# Nanobody design against a Morganellaceae HEPN domain-containing protein

Target, a HEPN domain-containing protein (possibly a single domain of it): MSILPREYLDSAKEMIDQNADEIVFRNCISRSYYGLYHSICAFLKHCPPTTHEGVITYLMSPSERKKENIDQMLLISLGAVLKQQKIKRHRADYDLLADVDFNDADTSILASEKIIDKMSSNQSKSNLQPSL

Starting nanobody (VHH): QVQLVESGGGLVQAGGSLRLSCAASRRRLRYFSVAWFRQAPGKEREFVAKIRALDGSTTYGDSVKGRFTISRDNAEYLVYLQMDSLKPEDTAVYYCAAAYSSSVGISESDFKYWGQGTQVTVSS

## The site

The site was a largely charged surface formed by two helical stretches of the target, Arg6 to Glu14 and Phe102 to Asp117, together with the loop from Ile16 to Gln18. Among the charges lay the hydrophobic Ile16, Phe102, Ile109 and Leu110. The starting nanobody approached mainly through its arginine-rich CDR1 and its CDR3, with further contacts from CDR2 and the framework.

All structures and binding effects described here were predicted by computer, and none was measured at the bench. Residues are numbered sequentially along each chain, not by an antibody scheme. Each round mutated the working design, meaning the best nanobody up to that point, and was compared with it.

## CDR1 and CDR3 around target Lys13

Round 1 combined Arg28Tyr and Tyr31Thr in CDR1. Arg28 had formed a salt bridge with target Asp106. Tyr31 had lain against the target's Lys13, Ile16, Asp106, Ile109 and Leu110, hydrogen bonding to Asp106 and, through its backbone, to Lys13. The modelled interface deteriorated, and the pair was dropped. The variant could not be placed reliably on the target. Giving up both bonds to Asp106 along with a broad ring contact may have been too much at once.

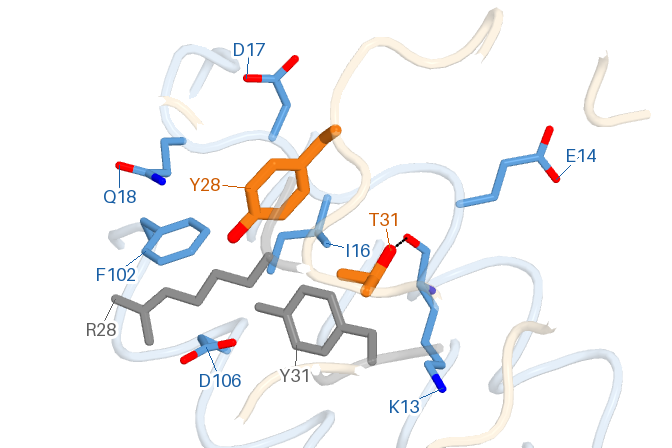
Tyr31Thr and Arg28Tyr near target Lys13, Ile16, Phe102 and Asp106, with old side chains in gray, new ones in orange and target residues in blue. The close-ups each come from a single predicted structure, whose polar contacts are dashed; the text follows the consensus of the predictions, so the two can differ.

Round 2 replaced the same two partners of target Asp106, using Arg28Lys and Tyr31Asn. Again the modelled interface deteriorated, so the starting design stayed. No dependable binding position emerged. Lysine retained the positive charge, which suggests that charge at position 28 could not by itself make up for the other changes.

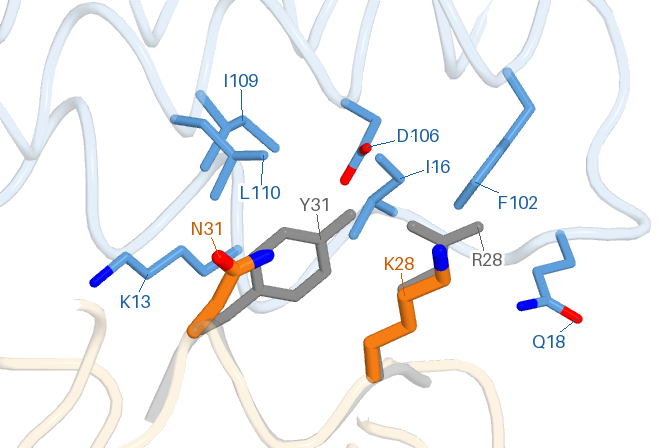
Tyr31Asn and Arg28Lys laid onto the earlier design's pose, near target Lys13, Ile16, Asp106, Ile109 and Leu110.

Round 3 tested Tyr100Phe in CDR3. The tyrosine had rested on the target's Asp10, Lys13 and Glu14, with a backbone hydrogen bond to Lys13 and another hydrogen bond to Glu14. The modelled interface was essentially unchanged, and the mutation was not adopted. Phenylalanine preserved everything except the bond to Glu14, so the hydroxyl appeared to add little.

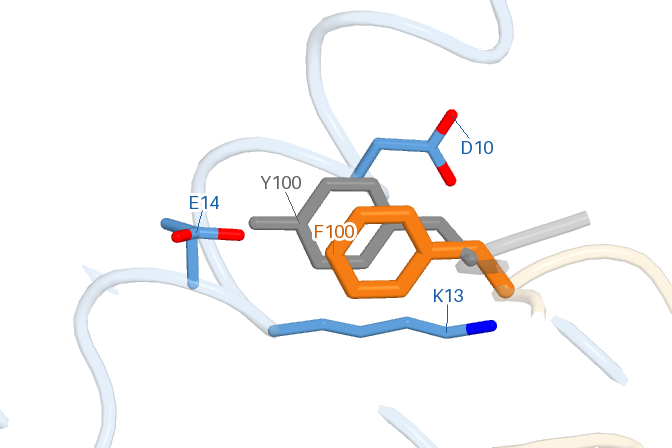
Tyr100Phe beside target Asp10, Lys13 and Glu14.

## The region around target Asp117

Round 4 introduced Ser102Pro in CDR3, where the serine had hydrogen bonded to target Asp117. This improved the modelled interface, and the variant became the working design. Proline gave up the hydrogen bond and instead nestled against the target's Glu113 and Asp117. Its ring restricts the backbone, so it may have steadied the loop while adding surface contact.

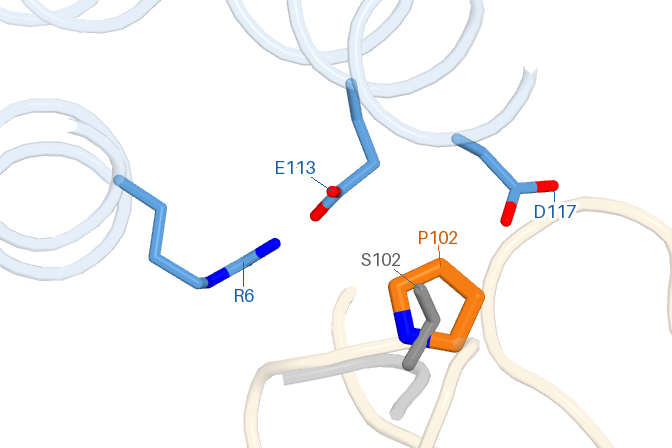
Ser102Pro with target Arg6, Glu113 and Asp117.

Round 5 made Arg52Gln in CDR2. In the working design, Arg52 formed a salt bridge with target Asp117. The modelled interface deteriorated sharply, and arginine was retained. The variant's placement was too uncertain to assign contacts, but glutamine, being shorter and neutral, could not have reproduced the charge pair.

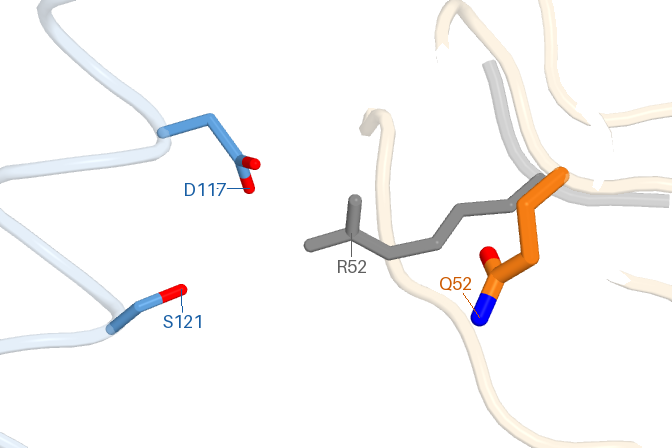
Arg52Gln near target Asp117 and Ser121.

Round 6 tried Arg52Tyr on the same salt-bridging residue. A large deterioration of the modelled interface followed, and this variant was also set aside. It had no trustworthy position on the target. A rigid, uncharged ring was presumably a poor partner for target Asp117.

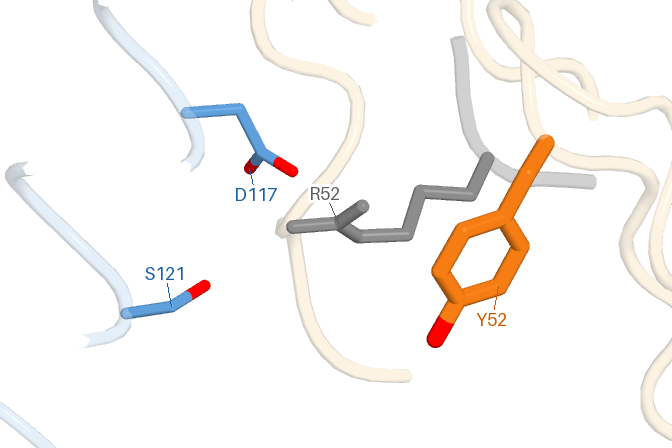
Arg52Tyr near target Asp117 and Ser121.

Round 7 brought together Arg52Asn, Tyr100Asn and Ser101Phe. Arg52 had paired with target Asp117, Tyr100 had covered the target's Asp10 and Lys13 while hydrogen bonding to Lys13 and Glu14, and Ser101 had only grazed target Arg6. The modelled interface deteriorated greatly, and none of the three was kept. With no reliable complex to inspect, the lost charge, reduced packing at 100 and added bulk at 101 were all possible causes.

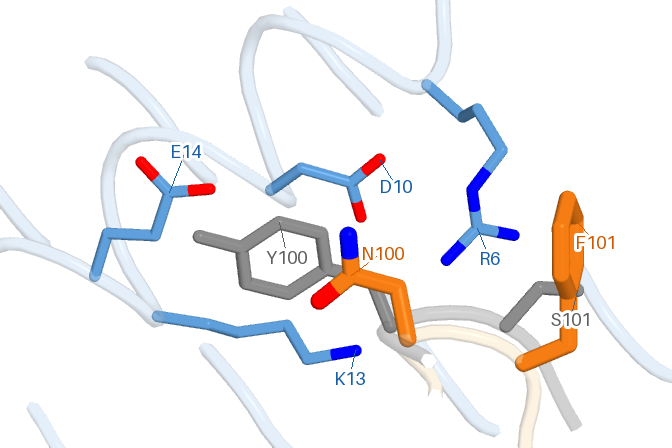
Tyr100Asn and Ser101Phe near target Arg6, Asp10, Lys13 and Glu14.

Round 8 paired Arg30His in CDR1 with Pro102Ala. By this stage Arg30 leaned on target Leu110, while Pro102 lay against the target's Glu113 and Asp117. The pair was rejected because the modelled interface deteriorated. His30 still met Leu110 and added a hydrogen bond to target Asp106. Ala102 touched Asp117 and bonded to Glu113 through its backbone, and nanobody Ser103 gained a hydrogen bond to Asp117. These extra bonds may not have repaid the loss of proline's rigidity, although the histidine could also have contributed.

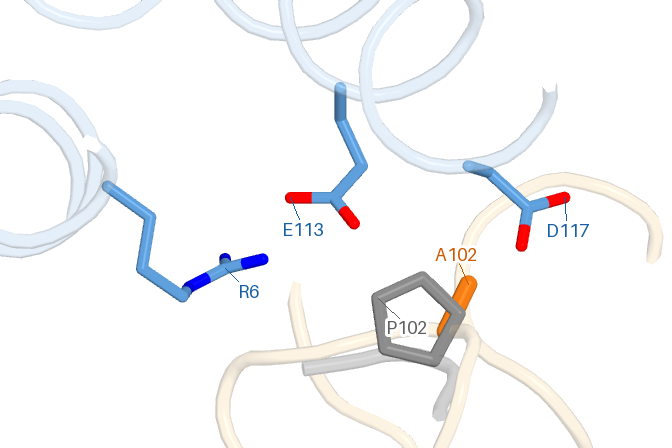
Pro102Ala with target Arg6, Glu113 and Asp117.

Round 9 applied Arg30Leu and Arg52Asn, replacing the arginines that contacted target Leu110 and Asp117, respectively. The modelled interface held about level, leaving the working design as it was. Leu30 continued to touch Leu110, Asn52 had no persistent partner, and nanobody Arg26 gained a backbone-to-backbone hydrogen bond with target Gln18. The Asp117 salt bridge was therefore dispensable in this combination. Leucine's hydrophobic contact or the new bond may have compensated, but the contacts did not settle why.

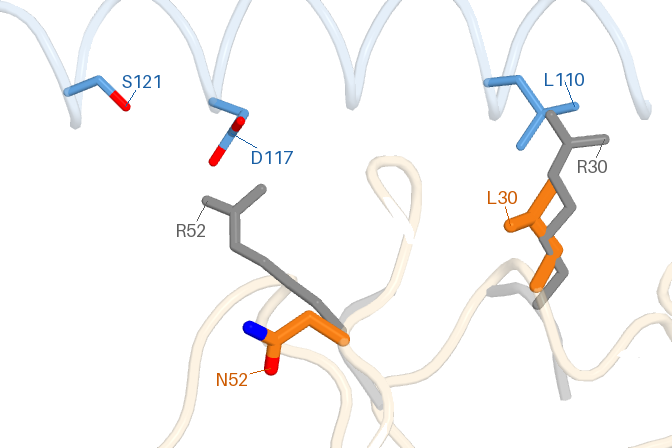
Arg30Leu and Arg52Asn near target Leu110, Asp117 and Ser121.

## CDR1 and CDR3 across both helices

Round 10 joined Arg28Pro to Tyr100Phe. Arg28 had touched target Phe102 as well as pairing with Asp106, and Tyr100 had its contacts with the target's Asp10, Lys13 and Glu14. The modelled interface improved, and both mutations entered the working design. Pro28 retained only the contact with target Phe102, while Phe100 sat on Asp10, Lys13 and Glu14 and kept its backbone bond to Lys13. Nanobody Arg26 gained the backbone bond to target Gln18, and nanobody Lys112 a salt bridge to Glu14. Since Tyr100Phe alone had been neutral in an earlier background, proline was the likelier contributor, perhaps by shaping CDR1.

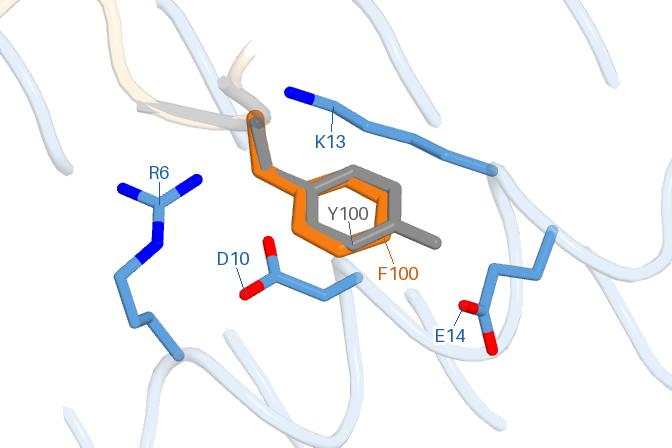
Tyr100Phe with target Arg6, Asp10, Lys13 and Glu14.

Round 11 made the reversion Pro102Ser, removing the ring that had met the target's Glu113 and Asp117. The modelled interface deteriorated markedly, so proline stayed. Serine recovered its hydrogen bond to Asp117, and nanobody Arg30 picked up a contact with target Leu110. Together with round 4, this single change suggested that proline's shape or stiffness was worth more here than a hydrogen bond.

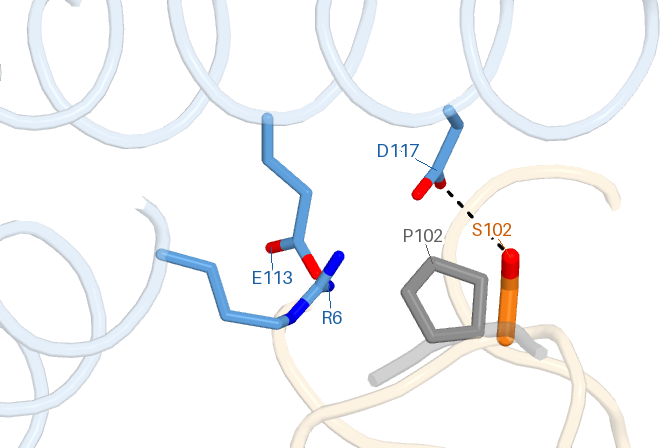
Pro102Ser with target Arg6, Glu113 and Asp117.

Round 12 placed Ser107Arg at a CDR3 position with no lasting contact with the target. Little changed in the modelled interface, and the mutation was not carried forward. Arginine found no steady partner either, probably because the position lay too far from the target's acidic residues.

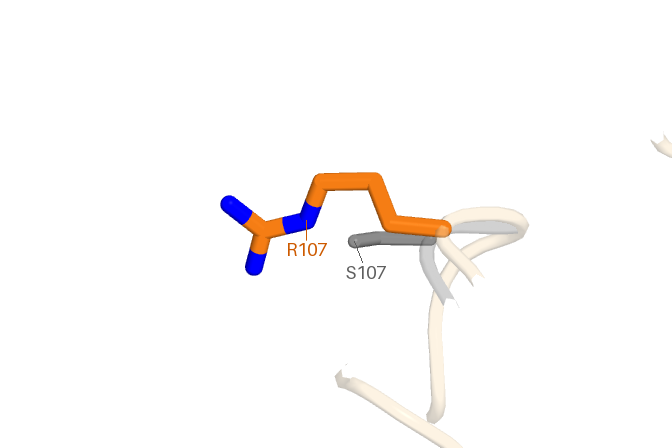
Ser107Arg, with no target residue close enough to be drawn.

Round 13 combined Tyr31Pro and Tyr113Glu. Tyr31 still spanned the target from Lys13 and Ile16 to Asp106, Ile109 and Leu110, and nanobody Tyr113 had hydrogen bonded to target Glu14. The result was a severe deterioration of the modelled interface, and both were discarded. The prediction offered no convincing arrangement of the two chains. Proline may have distorted the backbone that bonded to Lys13, and glutamate may have been repelled by Glu14.

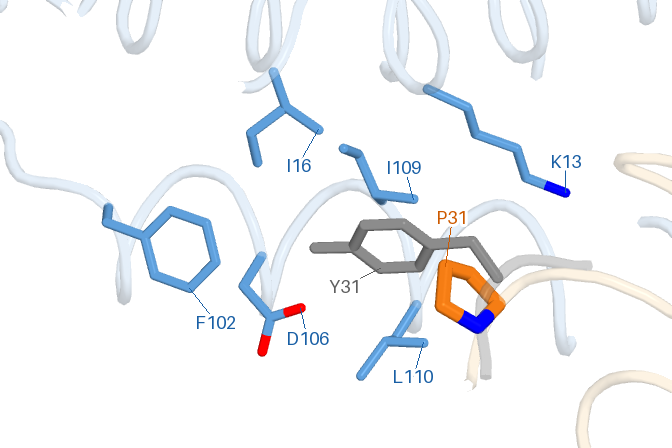
Tyr31Pro laid onto the earlier design's pose, near target Lys13, Ile16, Asp106, Ile109 and Leu110.

Round 14 reversed a CDR1 charge with Arg27Glu. The arginine had hydrogen bonded to the backbone of target Glu14. The modelled interface deteriorated steeply, and Arg27 remained. Glutamate merely brushed the target's Lys13, Glu14 and Ile16, and the nanobody also lost its Arg26 bond to Gln18 and its Lys112 salt bridge to Glu14. A carboxylate cannot donate a hydrogen bond to a backbone carbonyl, and losing this anchor probably loosened the nearby contacts.

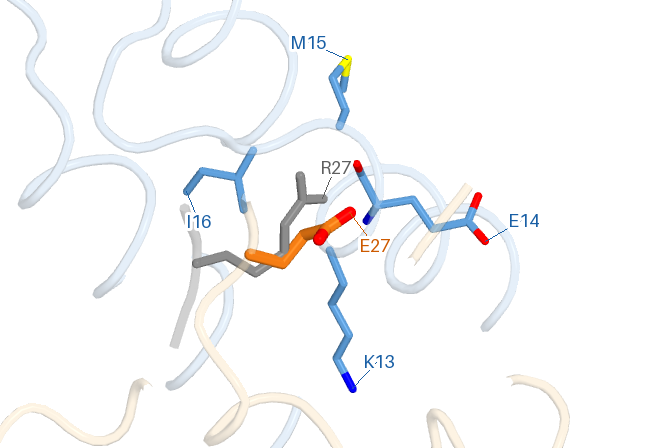
Arg27Glu near target Lys13, Glu14, Met15 and Ile16.

Round 15 introduced Tyr31Thr, Phe32Asp and Phe100Leu. Tyr31 had bridged the two target helices, bonding to Lys13 and Asp106, Phe32 had made no consistent contact, and Phe100 had rested on the target's Asp10, Lys13 and Glu14. The modelled interface improved, making this the working design. Thr31 kept the backbone bond to Lys13, added a further hydrogen bond to it, and touched the target's Leu110 and Glu113. Asp32 lay just within reach of Lys13, and Leu100 preserved phenylalanine's contacts. Nanobody Arg27 moved its hydrogen bond from the backbone of Glu14 to that of Lys13 and met Ile16, while Pro102 lost touch with Asp117.

A more favorable polar setting for target Lys13 may explain the gain, though no single mutation could be credited. Tyr31Thr had also been part of the deterioration in round 1, so its value may have depended on the residues around it.

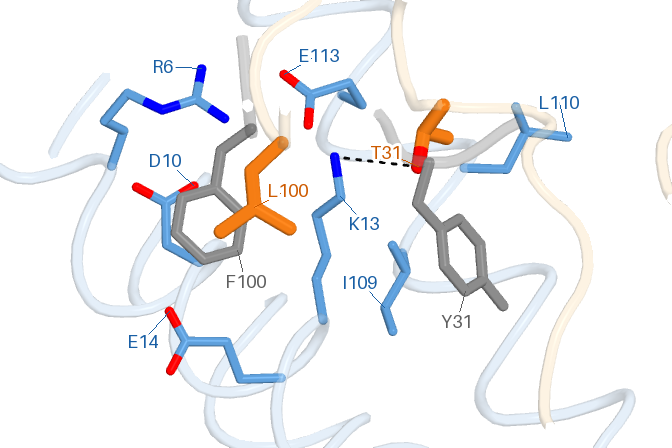
Tyr31Thr and Phe100Leu with target Asp10, Lys13, Glu14, Leu110 and Glu113.

Round 16 tested Pro28Asn with Ser101Trp. Pro28 had sat against target Phe102, and Ser101 had made only glancing contact with the target's Arg6 and Lys13. The modelled interface deteriorated heavily, and the pair was left behind. No credible binding position was found. Asparagine may have relaxed CDR1, or tryptophan may have crowded the target helix, as phenylalanine might have in round 7.

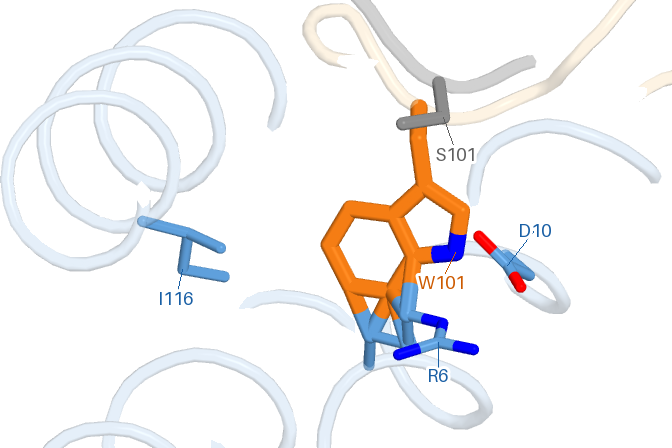
Ser101Trp near target Arg6, Asp10 and Ile116.

Round 17 made Asp32Asn, Leu54Tyr and Leu100Met. Asp32 had lightly touched target Lys13, Leu54 in CDR2 had lain on the target's Lys114 and Asp117, and Leu100 had covered Asp10, Lys13 and Glu14. There was a large deterioration in the modelled interface, and the working design stood. The variant's position was too uncertain to separate the effects of lost charge at 32, a bulkier ring at 54 and a more flexible chain at 100.

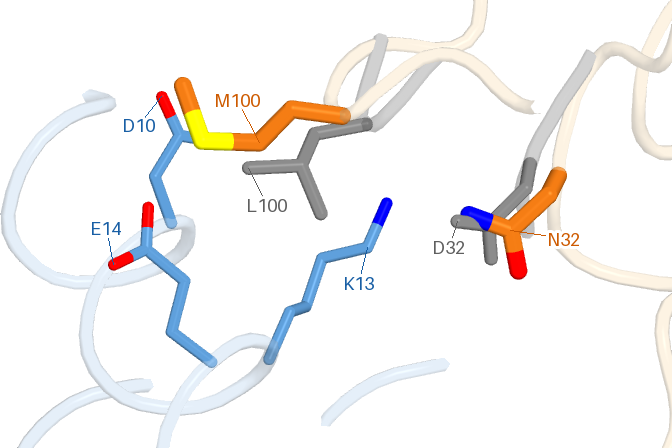
Leu100Met and Asp32Asn laid onto the earlier design's pose, near target Asp10, Lys13 and Glu14.

## What the target wants from a binder

The best design came from round 15 and differed from the start by Arg28Pro, Tyr31Thr, Phe32Asp, Tyr100Leu and Ser102Pro. Its modelled interface was greatly improved over the starting one, although the prediction was only moderately confident.

Final nanobody: QVQLVESGGGLVQAGGSLRLSCAASRRPLRTDSVAWFRQAPGKEREFVAKIRALDGSTTYGDSVKGRFTISRDNAEYLVYLQMDSLKPEDTAVYYCAAALSPSVGISESDFKYWGQGTQVTVSS

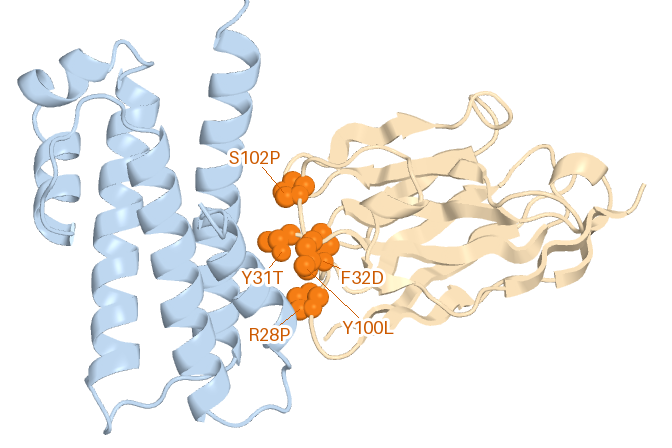
The whole final complex, with the target in pale blue, the nanobody in pale orange and the side chains that differ from the start as orange spheres.

The predictions favored a binder organized around target Lys13, which hydrogen bonded with nanobody Arg27, Thr31 and the backbone of Leu100. Position 100 suited a ring or leucine lying across the target's Asp10, Lys13 and Glu14, and needed no hydroxyl. A small polar residue at 31 was favored in company with Asp32 and Leu100. Proline at 102, against target Glu113, had the clearest individual support, while proline at 28, against target Phe102, was favored as part of a pair.

Positive side chains met the acidic parts of the site in the final model: nanobody Arg26 paired with target Asp17, Arg30 with Asp106, Arg52 with Asp117 and Lys112 with Glu14. Nanobody Leu54 added packing on the target's Lys114 and Asp117, and framework Tyr77 hydrogen bonded to Gln18.

The predictions argued against glutamate at 27, serine at 102, and replacing Arg52 alone with glutamine or tyrosine. Large aromatics at 101, proline at 31 and glutamate at 113 were suspect, but had been tested only in combinations. Extra hydrogen bonds did not guarantee a better modelled interface, and a charge added out of the target's reach brought no predicted gain.